Engineer: The target is a PIN domain-containing protein from Actinoplanes: MIQVRPHILDASALVELFSGHPRLMRLLDDADAGDRFVIVPTLAIAEAQAVLNARQSHWDRILGVRSLLTIDLSPHVAVEIGRLAAPRLARHPVRPPLAGPLMTAQVLHEAQMLNGVIVTRVPEPYDGHDVAVQTI

The starting nanobody, numbered sequentially along its chain, is: QVKLEESGGGLVQAGRSLRLSCAASEHAFNAVLMGWFRQAPGKERESVAVIFRSTGKTSYADSVKGRFTISRDNAKKTLYLQMNSLKPEDTAVYYCAAFQKEGRSSVSWGQGTQVTVSS

Structure prediction before any mutation:
């Protein structure tokens, strides 16, 4: 019904959305009805697109959902995102798809700032942080 | 200059009411969604109430449902939070926020107003 906490989609959730995942389709329907708001950080879009290679028209349709909001990366937040991602980048340069250190750092940052719920298929990057995670 | 300015906070006895106001610039007031957040000493910031511009639908945290009402005044470009039946656990700094659909500054925050509820 009514939800106060934003749902924040990472790249793995976006890929599942493009595949028609029922729970994510329902989440978008709720957002379009004004019953929930959904946040998509721009690095999640970039990383998902690198895997999807989707047409811009498909992105335009999804990003046009009324209460689906994007969050850009300001210079100040970009510095903080880099700081959050540094341990993973330094320790292990292997980057599995849809769990990139910079993308997950932006998602984590926004979830902390907005008291959001992270929606992901790959929850491990968020372990050990005080954030709500919904695994799909 | 994007501005959100909260007012109306103060010290109040439990069981009483208080009304917060958030004066907004035209740009901030035209946001897709506006809301109130709060942060108590030693706690993380939490969502209190949100209102969607296009539908007027509202959403509330379970802890304030039935006691708090969010509303907008389009002529004054002001967001309100009517807080009834106040409890000591409502003590916090209350922040107004505006969420744009896209752009460089997707979320704008006010500087906050203190609400203290004495038992």
């Amino acid at each position: 019904m009514i939800q106060v906490r934003p749902h924040i989609l990472d790249a793995s959730a976006l890929v599942e959305l493009f595949s028609g995942h029922p729970r994510l389709m329902r989440l978008l329907d709720d957002a379009d009805a004004g019953d929930r708001f959904v946040i998509v950080p721009t690095l999640a879009i970039a990383e998902a697109q690198a895997v999807l290679n989707a047409r811009q028209s498909h992105w335009d349709r999804i990003l046009g959902v009324r209460s689906l909001l994007t969050i850009d990366l300001s210079p100040h937040v970009a510095v903080e995102i880099g700081r959050l991602a540094a341990p993973r980048l330094a320790r292990h340069p292997v980057r599995p798809p849809l769990a990139g250190p910079l993308m997950t750092a932006q998602v984590l940052h926004e979830a902390q700032m907005l008291n959001g719920v992270i929606v992901t298929r790959v929850p491990e990057p968020y372990d050990g942080h005080d954030v709500a995670v919904q695994t799909i | 200059q994007v501005k959100l300015e909260e007012s109306g906070g103060g010290l109040v006895q439990a069981g009483r009411s208080l009304r917060l106001s958030c004066a907004a610039s035209e740009h901030a007031f035209n946001a897709v969604l506006m809301g109130w957040f709060r942060q108590a000493p030693g706690k993380e910031r939490e969502s209190v109430a949100v209102i969607f511009r296009s539908t007027g639908k509202t959403s509330y945290a379970d802890s304030v449902k039935g006691r708090f009402t969010i509303s907008r005044d389009n002529a004054k470009k002001t967001l309100y939070l009517q807080m009834n039946s106040l409890k000591p656990e409502d003590t916090a700094v209350y922040y107004c926020a505006a969420f744009q659909k896209e752009g460089r500054s997707s979320v704008s925050w006010g500087q906050g107003t203190q609400v203290t509820v004495s038992s």

Analyst: All structures and binding effects here are computed, not measured.

Engineer: What does T55S+Q100D in the binder do to binding?

Analyst: Predicted binding weakens. Binder T55 in CDR2 only grazes target A33, G34 and R66, and Q100 in CDR3 grazes target L69. The variant has no reliable pose, and such light contacts don't explain the loss.

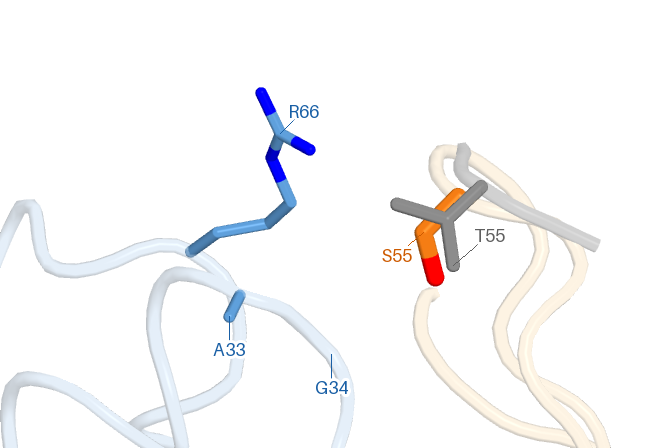
T55S, overlaid on the earlier pose near target A33, G34 and R66, with the old side chain gray, the new one orange and target residues blue. Only one of the repeated predictions is pictured each time, with dashes for its possible hydrogen bonds; the text counts only contacts that most of the models share.

Engineer: Claim: S59G+S106K binds better than the starting design. Agree or disagree?

Analyst: Agree, it is predicted to bind far better, and both substitutions carry forward. Each gives up a hydrogen bond to the target backbone, at V4 and T70 respectively. However, binder S47 gains hydrogen bonds to target N115, and binder E44 no longer sits near the like charge of target D130. The binder may be settling in more favorably overall.

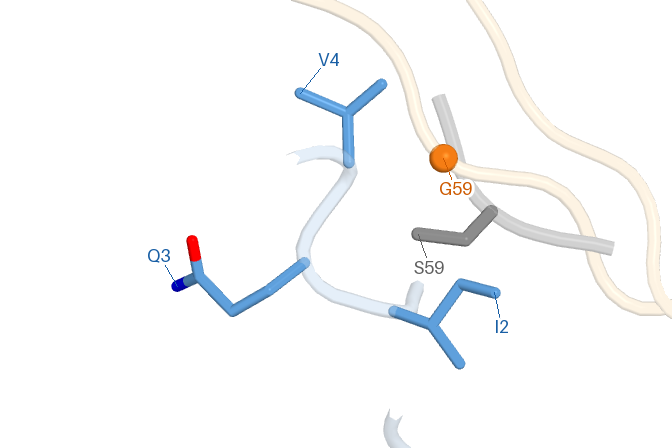
S59G beside target I2, Q3 and V4.

Engineer: How does T55N+V107I stack up against the best design so far?

Analyst: Roughly level in predicted binding, so it isn't kept. Binder N55 hydrogen-bonds to the backbone of target G34, and I107 reaches target I71 as well as L114. Binder V32 loses target L69, which may offset those gains.

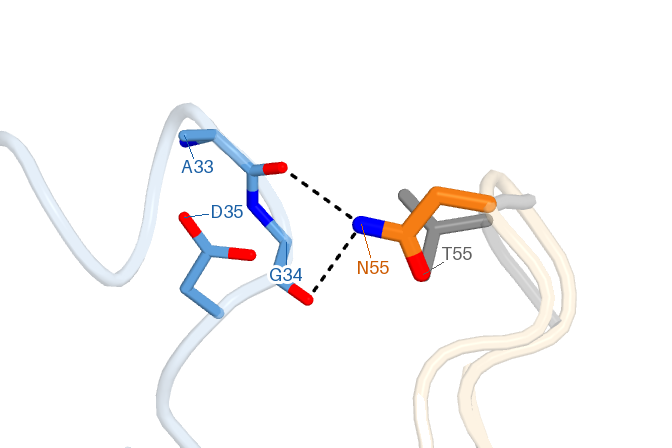
T55N beside target A33, G34 and D35.

Engineer: What consequence does F52L+K57N+K101D+K106R have?

Analyst: Predicted binding becomes much weaker, with no dependable pose. Binder K57 normally forms a salt bridge with target D35, and K101 hydrogen-bonds to the target backbone at L63, V65 and L68. Their replacements lack that positive charge, a plausible cause, though four simultaneous changes obscure the blame.

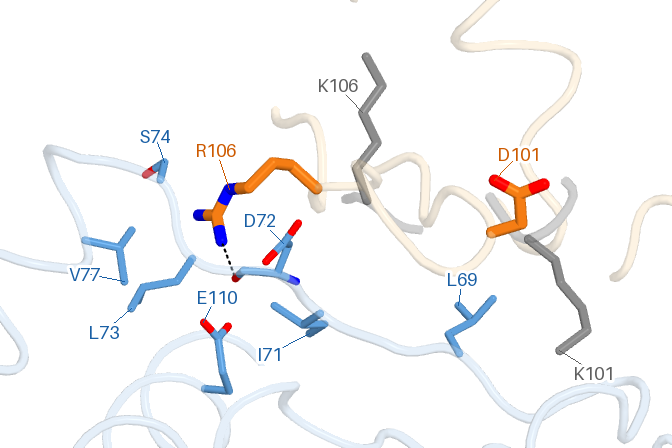
K101D and K106R with target L69, I71, D72 and E110.

Engineer: Claim: F52W+F99V beats the best design so far. Agree?

Analyst: Disagree; it is predicted to bind far worse and cannot be placed reliably. Binder F52 lies against target G34, R36 and F37, while F99 covers target F37, L69 and L114. Valine may underfill that hydrophobic patch, and tryptophan may fit poorly.

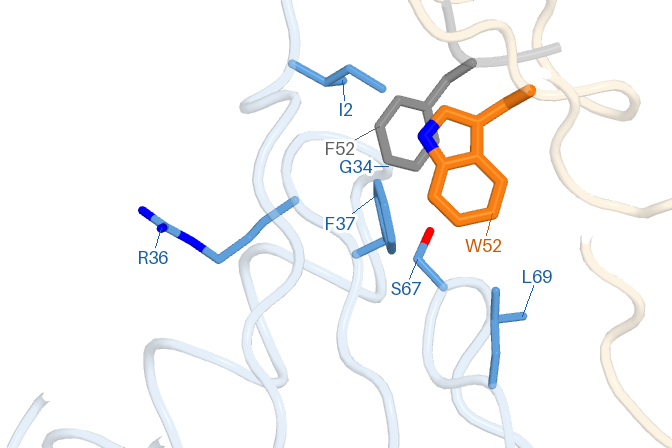
F52W near target G34, R36 and F37.

Engineer: Where does A31G+T55N+T58S+V107I stand against the best design so far?

Analyst: Ahead in predicted binding, and all four carry forward. Binder N55 hydrogen-bonds to target D35 and the backbone of A33 and G34, while I107 again adds target I71. Since T55N+V107I alone is level, A31G, T58S or both seem to matter. The effect may be indirect: before and after, binder position 31 has no steady contact and 58 only brushes target I2.

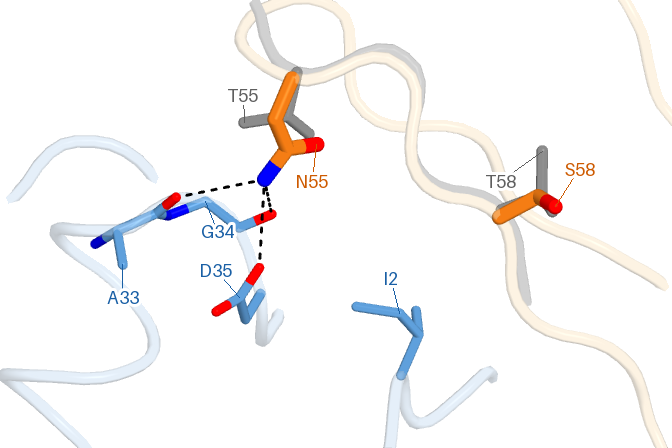
T55N and T58S with target I2, A33, G34 and D35.

Engineer: What happens to binding with N55D+S58K+F99Y+Q100D?

Analyst: It is predicted to weaken sharply. Binder D55 loses the asparagine's hydrogen bonds and may be repelled by target D35. Binder Y99 hydrogen-bonds to target T70 but leaves F37 and L114, probably a poor exchange for hydrophobic burial.

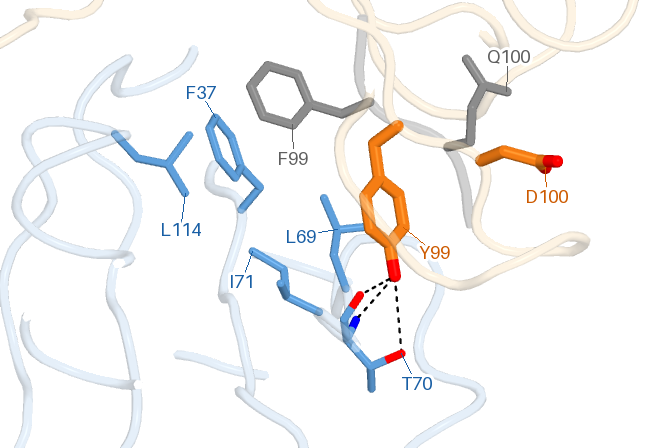
F99Y and Q100D with target F37, L69, T70 and L114.

Engineer: Claim: F52L+S54W improves on the best design so far. Agree?

Analyst: Agree, predicted binding is stronger, and both carry forward. Binder L52 keeps only target I2 and G34 from phenylalanine's broad footprint, but W54 covers target A33, G34 and R66, where serine reaches just R66. Binder V50 also gains target F37. The smaller and larger side chains may complement each other.

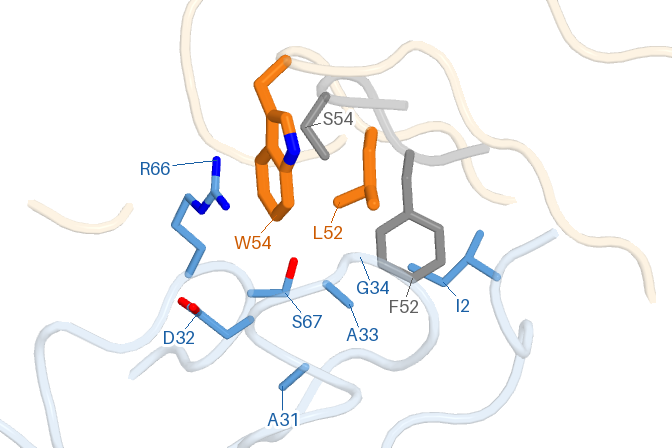
F52L and S54W with target I2, A33, G34 and R66.

Engineer: How does V32M+W54L compare with that design?

Analyst: Far behind in predicted binding. Binder M32 trades target L69 for F37 and S67, while binder V50 loses its contact with target F37. Binder L54 merely skims target R66, suggesting that leucine cannot cover the surface a flat indole ring does.

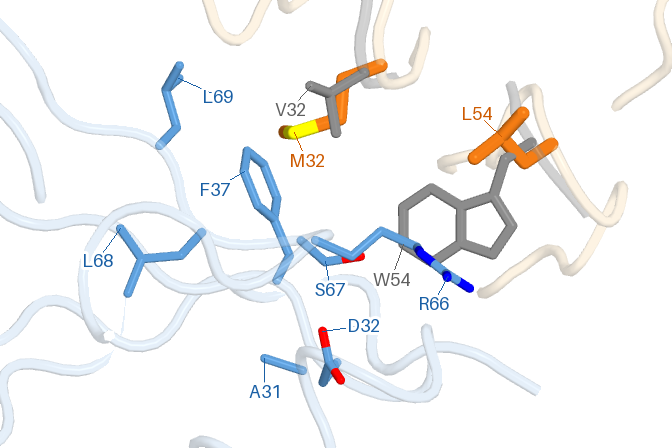
V32M and W54L with target F37, R66, S67 and L69.

Engineer: What effect does L52W+R104Y have?

Analyst: Modelled binding becomes weaker. Binder W52 hydrogen-bonds to the backbone of target G34 and reaches F37 and S67, but binder V50 again loses target F37, so the two may compete for it. Binder position 104 stays peripheral, near target D72.

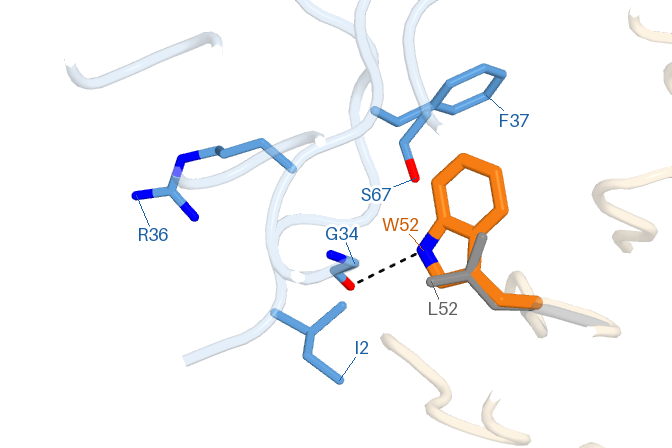
L52W beside target G34, F37 and S67.

Engineer: Claim: L52F+K57V is a better binder than the best design so far. Agree?

Analyst: Disagree; predicted binding is far worse. Binder F52 regains target R36 and F37, but V57 only rests against target I2, losing lysine's salt bridge to D35 and hydrogen bond to the A33 backbone. Extra packing apparently cannot replace those polar contacts, though neither substitution is isolated here.

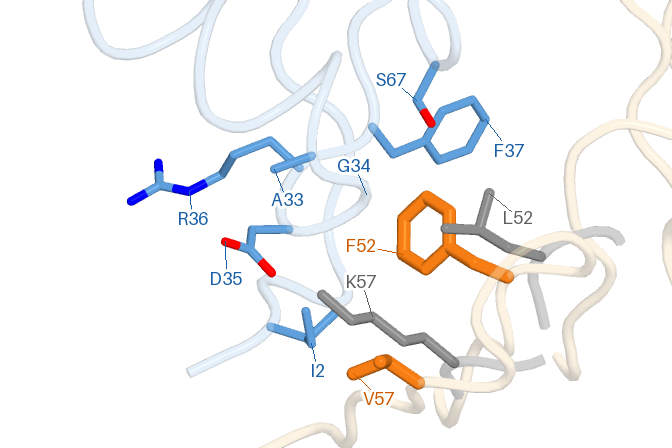
L52F and K57V with target I2, A33, D35 and F37.

Engineer: How does W54E+G59Y measure up to the best design so far?

Analyst: Far behind in the predictions, without a trustworthy pose. Glutamate removes the binder's ring from target A33, G34 and R66. Binder G59 lies close to target M1, I2 and V4, where tyrosine may not fit.

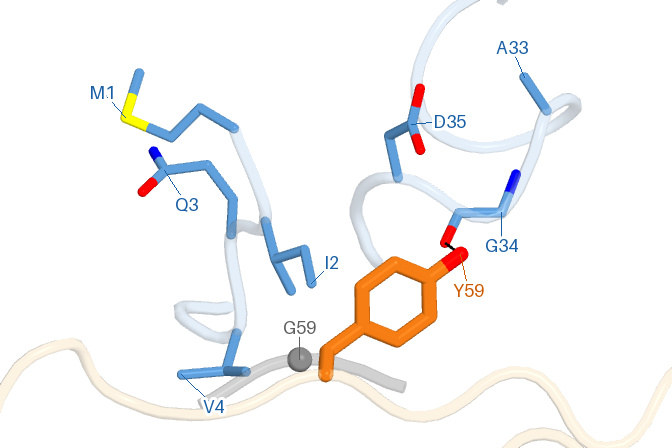
G59Y near target M1, I2 and V4.

Engineer: What does L52Y+K101S do to binding?

Analyst: It is expected to become much weaker. Binder Y52 adds a hydrogen bond to the backbone of target R36, but S101 has no lasting contact. Serine is probably too short to reach the target backbone at L63, V65 and L68, whose carbonyls would suit lysine's charged tip.

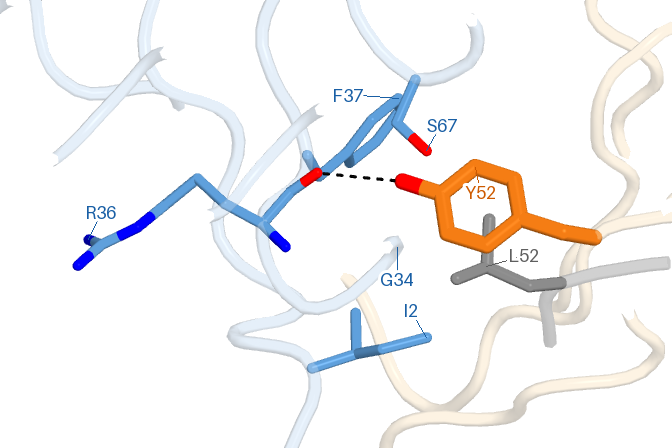
L52Y beside target I2, G34, R36 and S67.

Engineer: Claim: G59W+K106Y outdoes the best design so far. Agree?

Analyst: Disagree; computed binding is far worse, and no convincing pose emerges. In the best design so far, binder K106 hydrogen-bonds to target T70 and forms a salt bridge with D72. Tyrosine cannot supply that charge, and tryptophan may crowd the target's N-terminus.

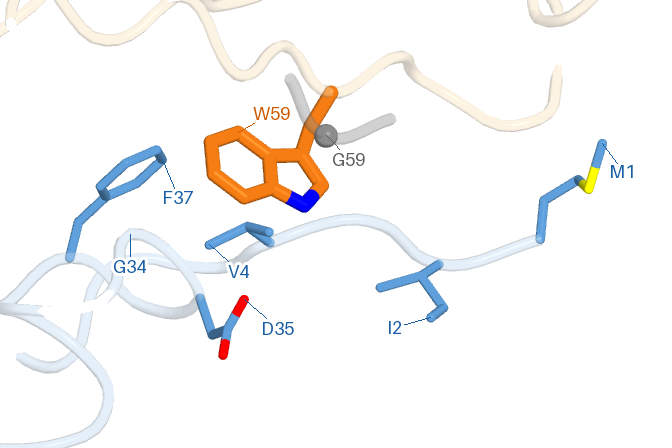
G59W near target M1, I2 and V4.

Engineer: How does V50T+L52D+G59A+F99Y fare against the best design so far?

Analyst: It is predicted to fall far behind, with its placement uncertain. Binder V50, L52 and F99 together cover target I2, V4, F37, L69 and L114. Making all three more polar probably suits this greasy surface badly.

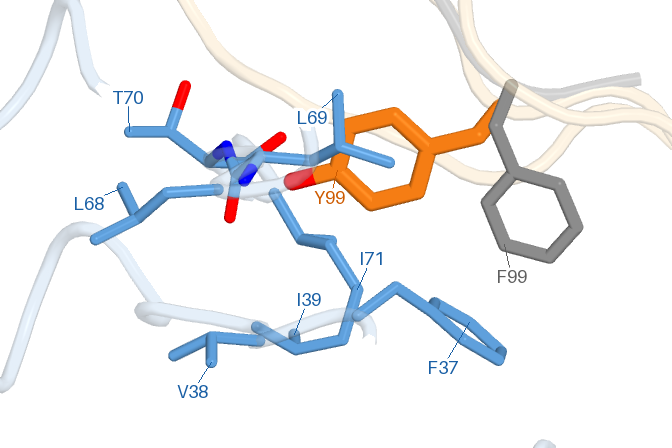
F99Y, overlaid on the earlier pose near target F37, L69 and T70.

Engineer: What consequence does V50D+S58D have?

Analyst: Predicted binding weakens greatly, and the pose shifts. Binder D50 leaves target V4 and F37 for I2 and Q3, D58 loses the backbone pairing with target I2, and binder S47 lets go of target V4 and N115. The cost of burying a carboxylate may drive the shift.

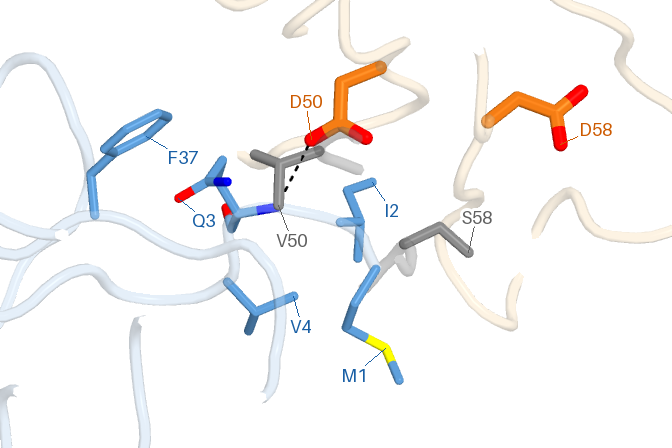
V50D and S58D with target I2, Q3, V4 and F37.

Engineer: Claim: W54S+K106S binds better than the best design so far. Agree?

Analyst: Disagree; it is predicted to bind worse. Both restore starting serines. Binder S54 loses target A33 and G34 and only grazes R66. Binder S106 contacts target I71 and the T70 backbone but lacks the salt bridge to D72. Either loss could be responsible.

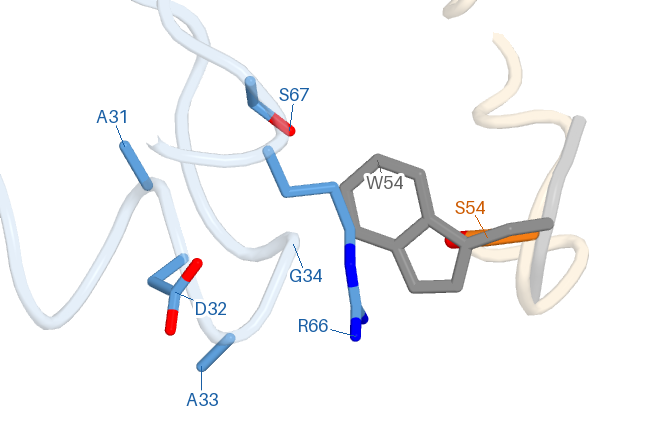
W54S beside target A33, G34 and R66.

Engineer: How does K57D+G59I stack up against the best design so far?

Analyst: Far behind in predicted binding, with no credible pose. Binder D57 would face target D35 with a like charge in place of a salt bridge, and branched I59 may crowd target I2 and V4.

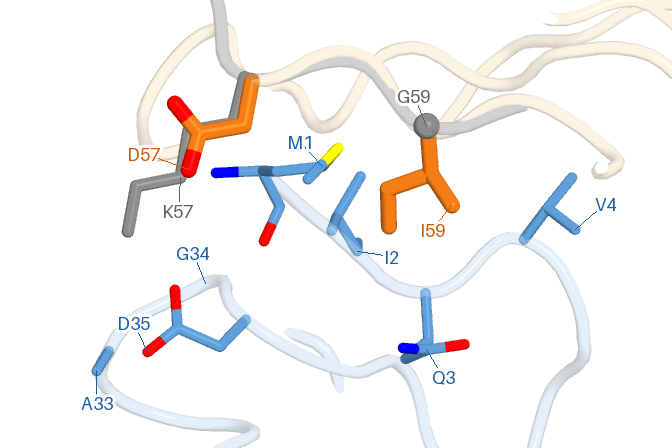
K57D and G59I, overlaid on the earlier pose near target I2, V4 and D35.

Engineer: Which design is best overall?

Analyst: The one carrying A31G+F52L+S54W+T55N+T58S+S59G+S106K+V107I. It has a confidently modelled interface and is predicted to bind far better than the start: QVKLEESGGGLVQAGRSLRLSCAASEHAFNGVLMGWFRQAPGKERESVAVILRWNGKSGYADSVKGRFTISRDNAKKTLYLQMNSLKPEDTAVYYCAAFQKEGRSKISWGQGTQVTVSS

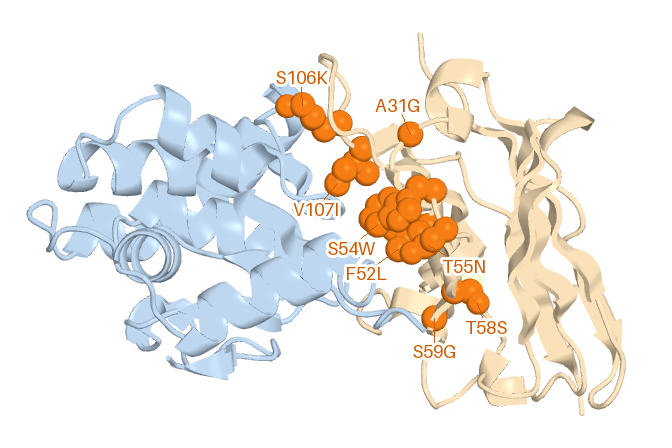
The final complex, with the target pale blue, the binder pale orange and side chains that differ from the start as orange spheres.

Engineer: What does this target want from a binder?

Analyst: The predictions favor hydrophobic side chains at binder V50, F99, I107 and W109, covering target V4, F37, L69, I71 and L114. In CDR2, they prefer a modest leucine at 52 paired with a broad aromatic at 54, around target G34. They also favor three binder lysines: K57 for target D35, K106 for target D72, and K101 for the target backbone at L63, V65 and L68. Binder S47 and S58 add hydrogen bonds to the target's N-terminal segment, where G59 appears to leave room.

They disfavor bulk at binder position 59, polar groups at 50 and 99, and removal of those lysines. Because the substitutions come in groups, each single-position preference remains an inference.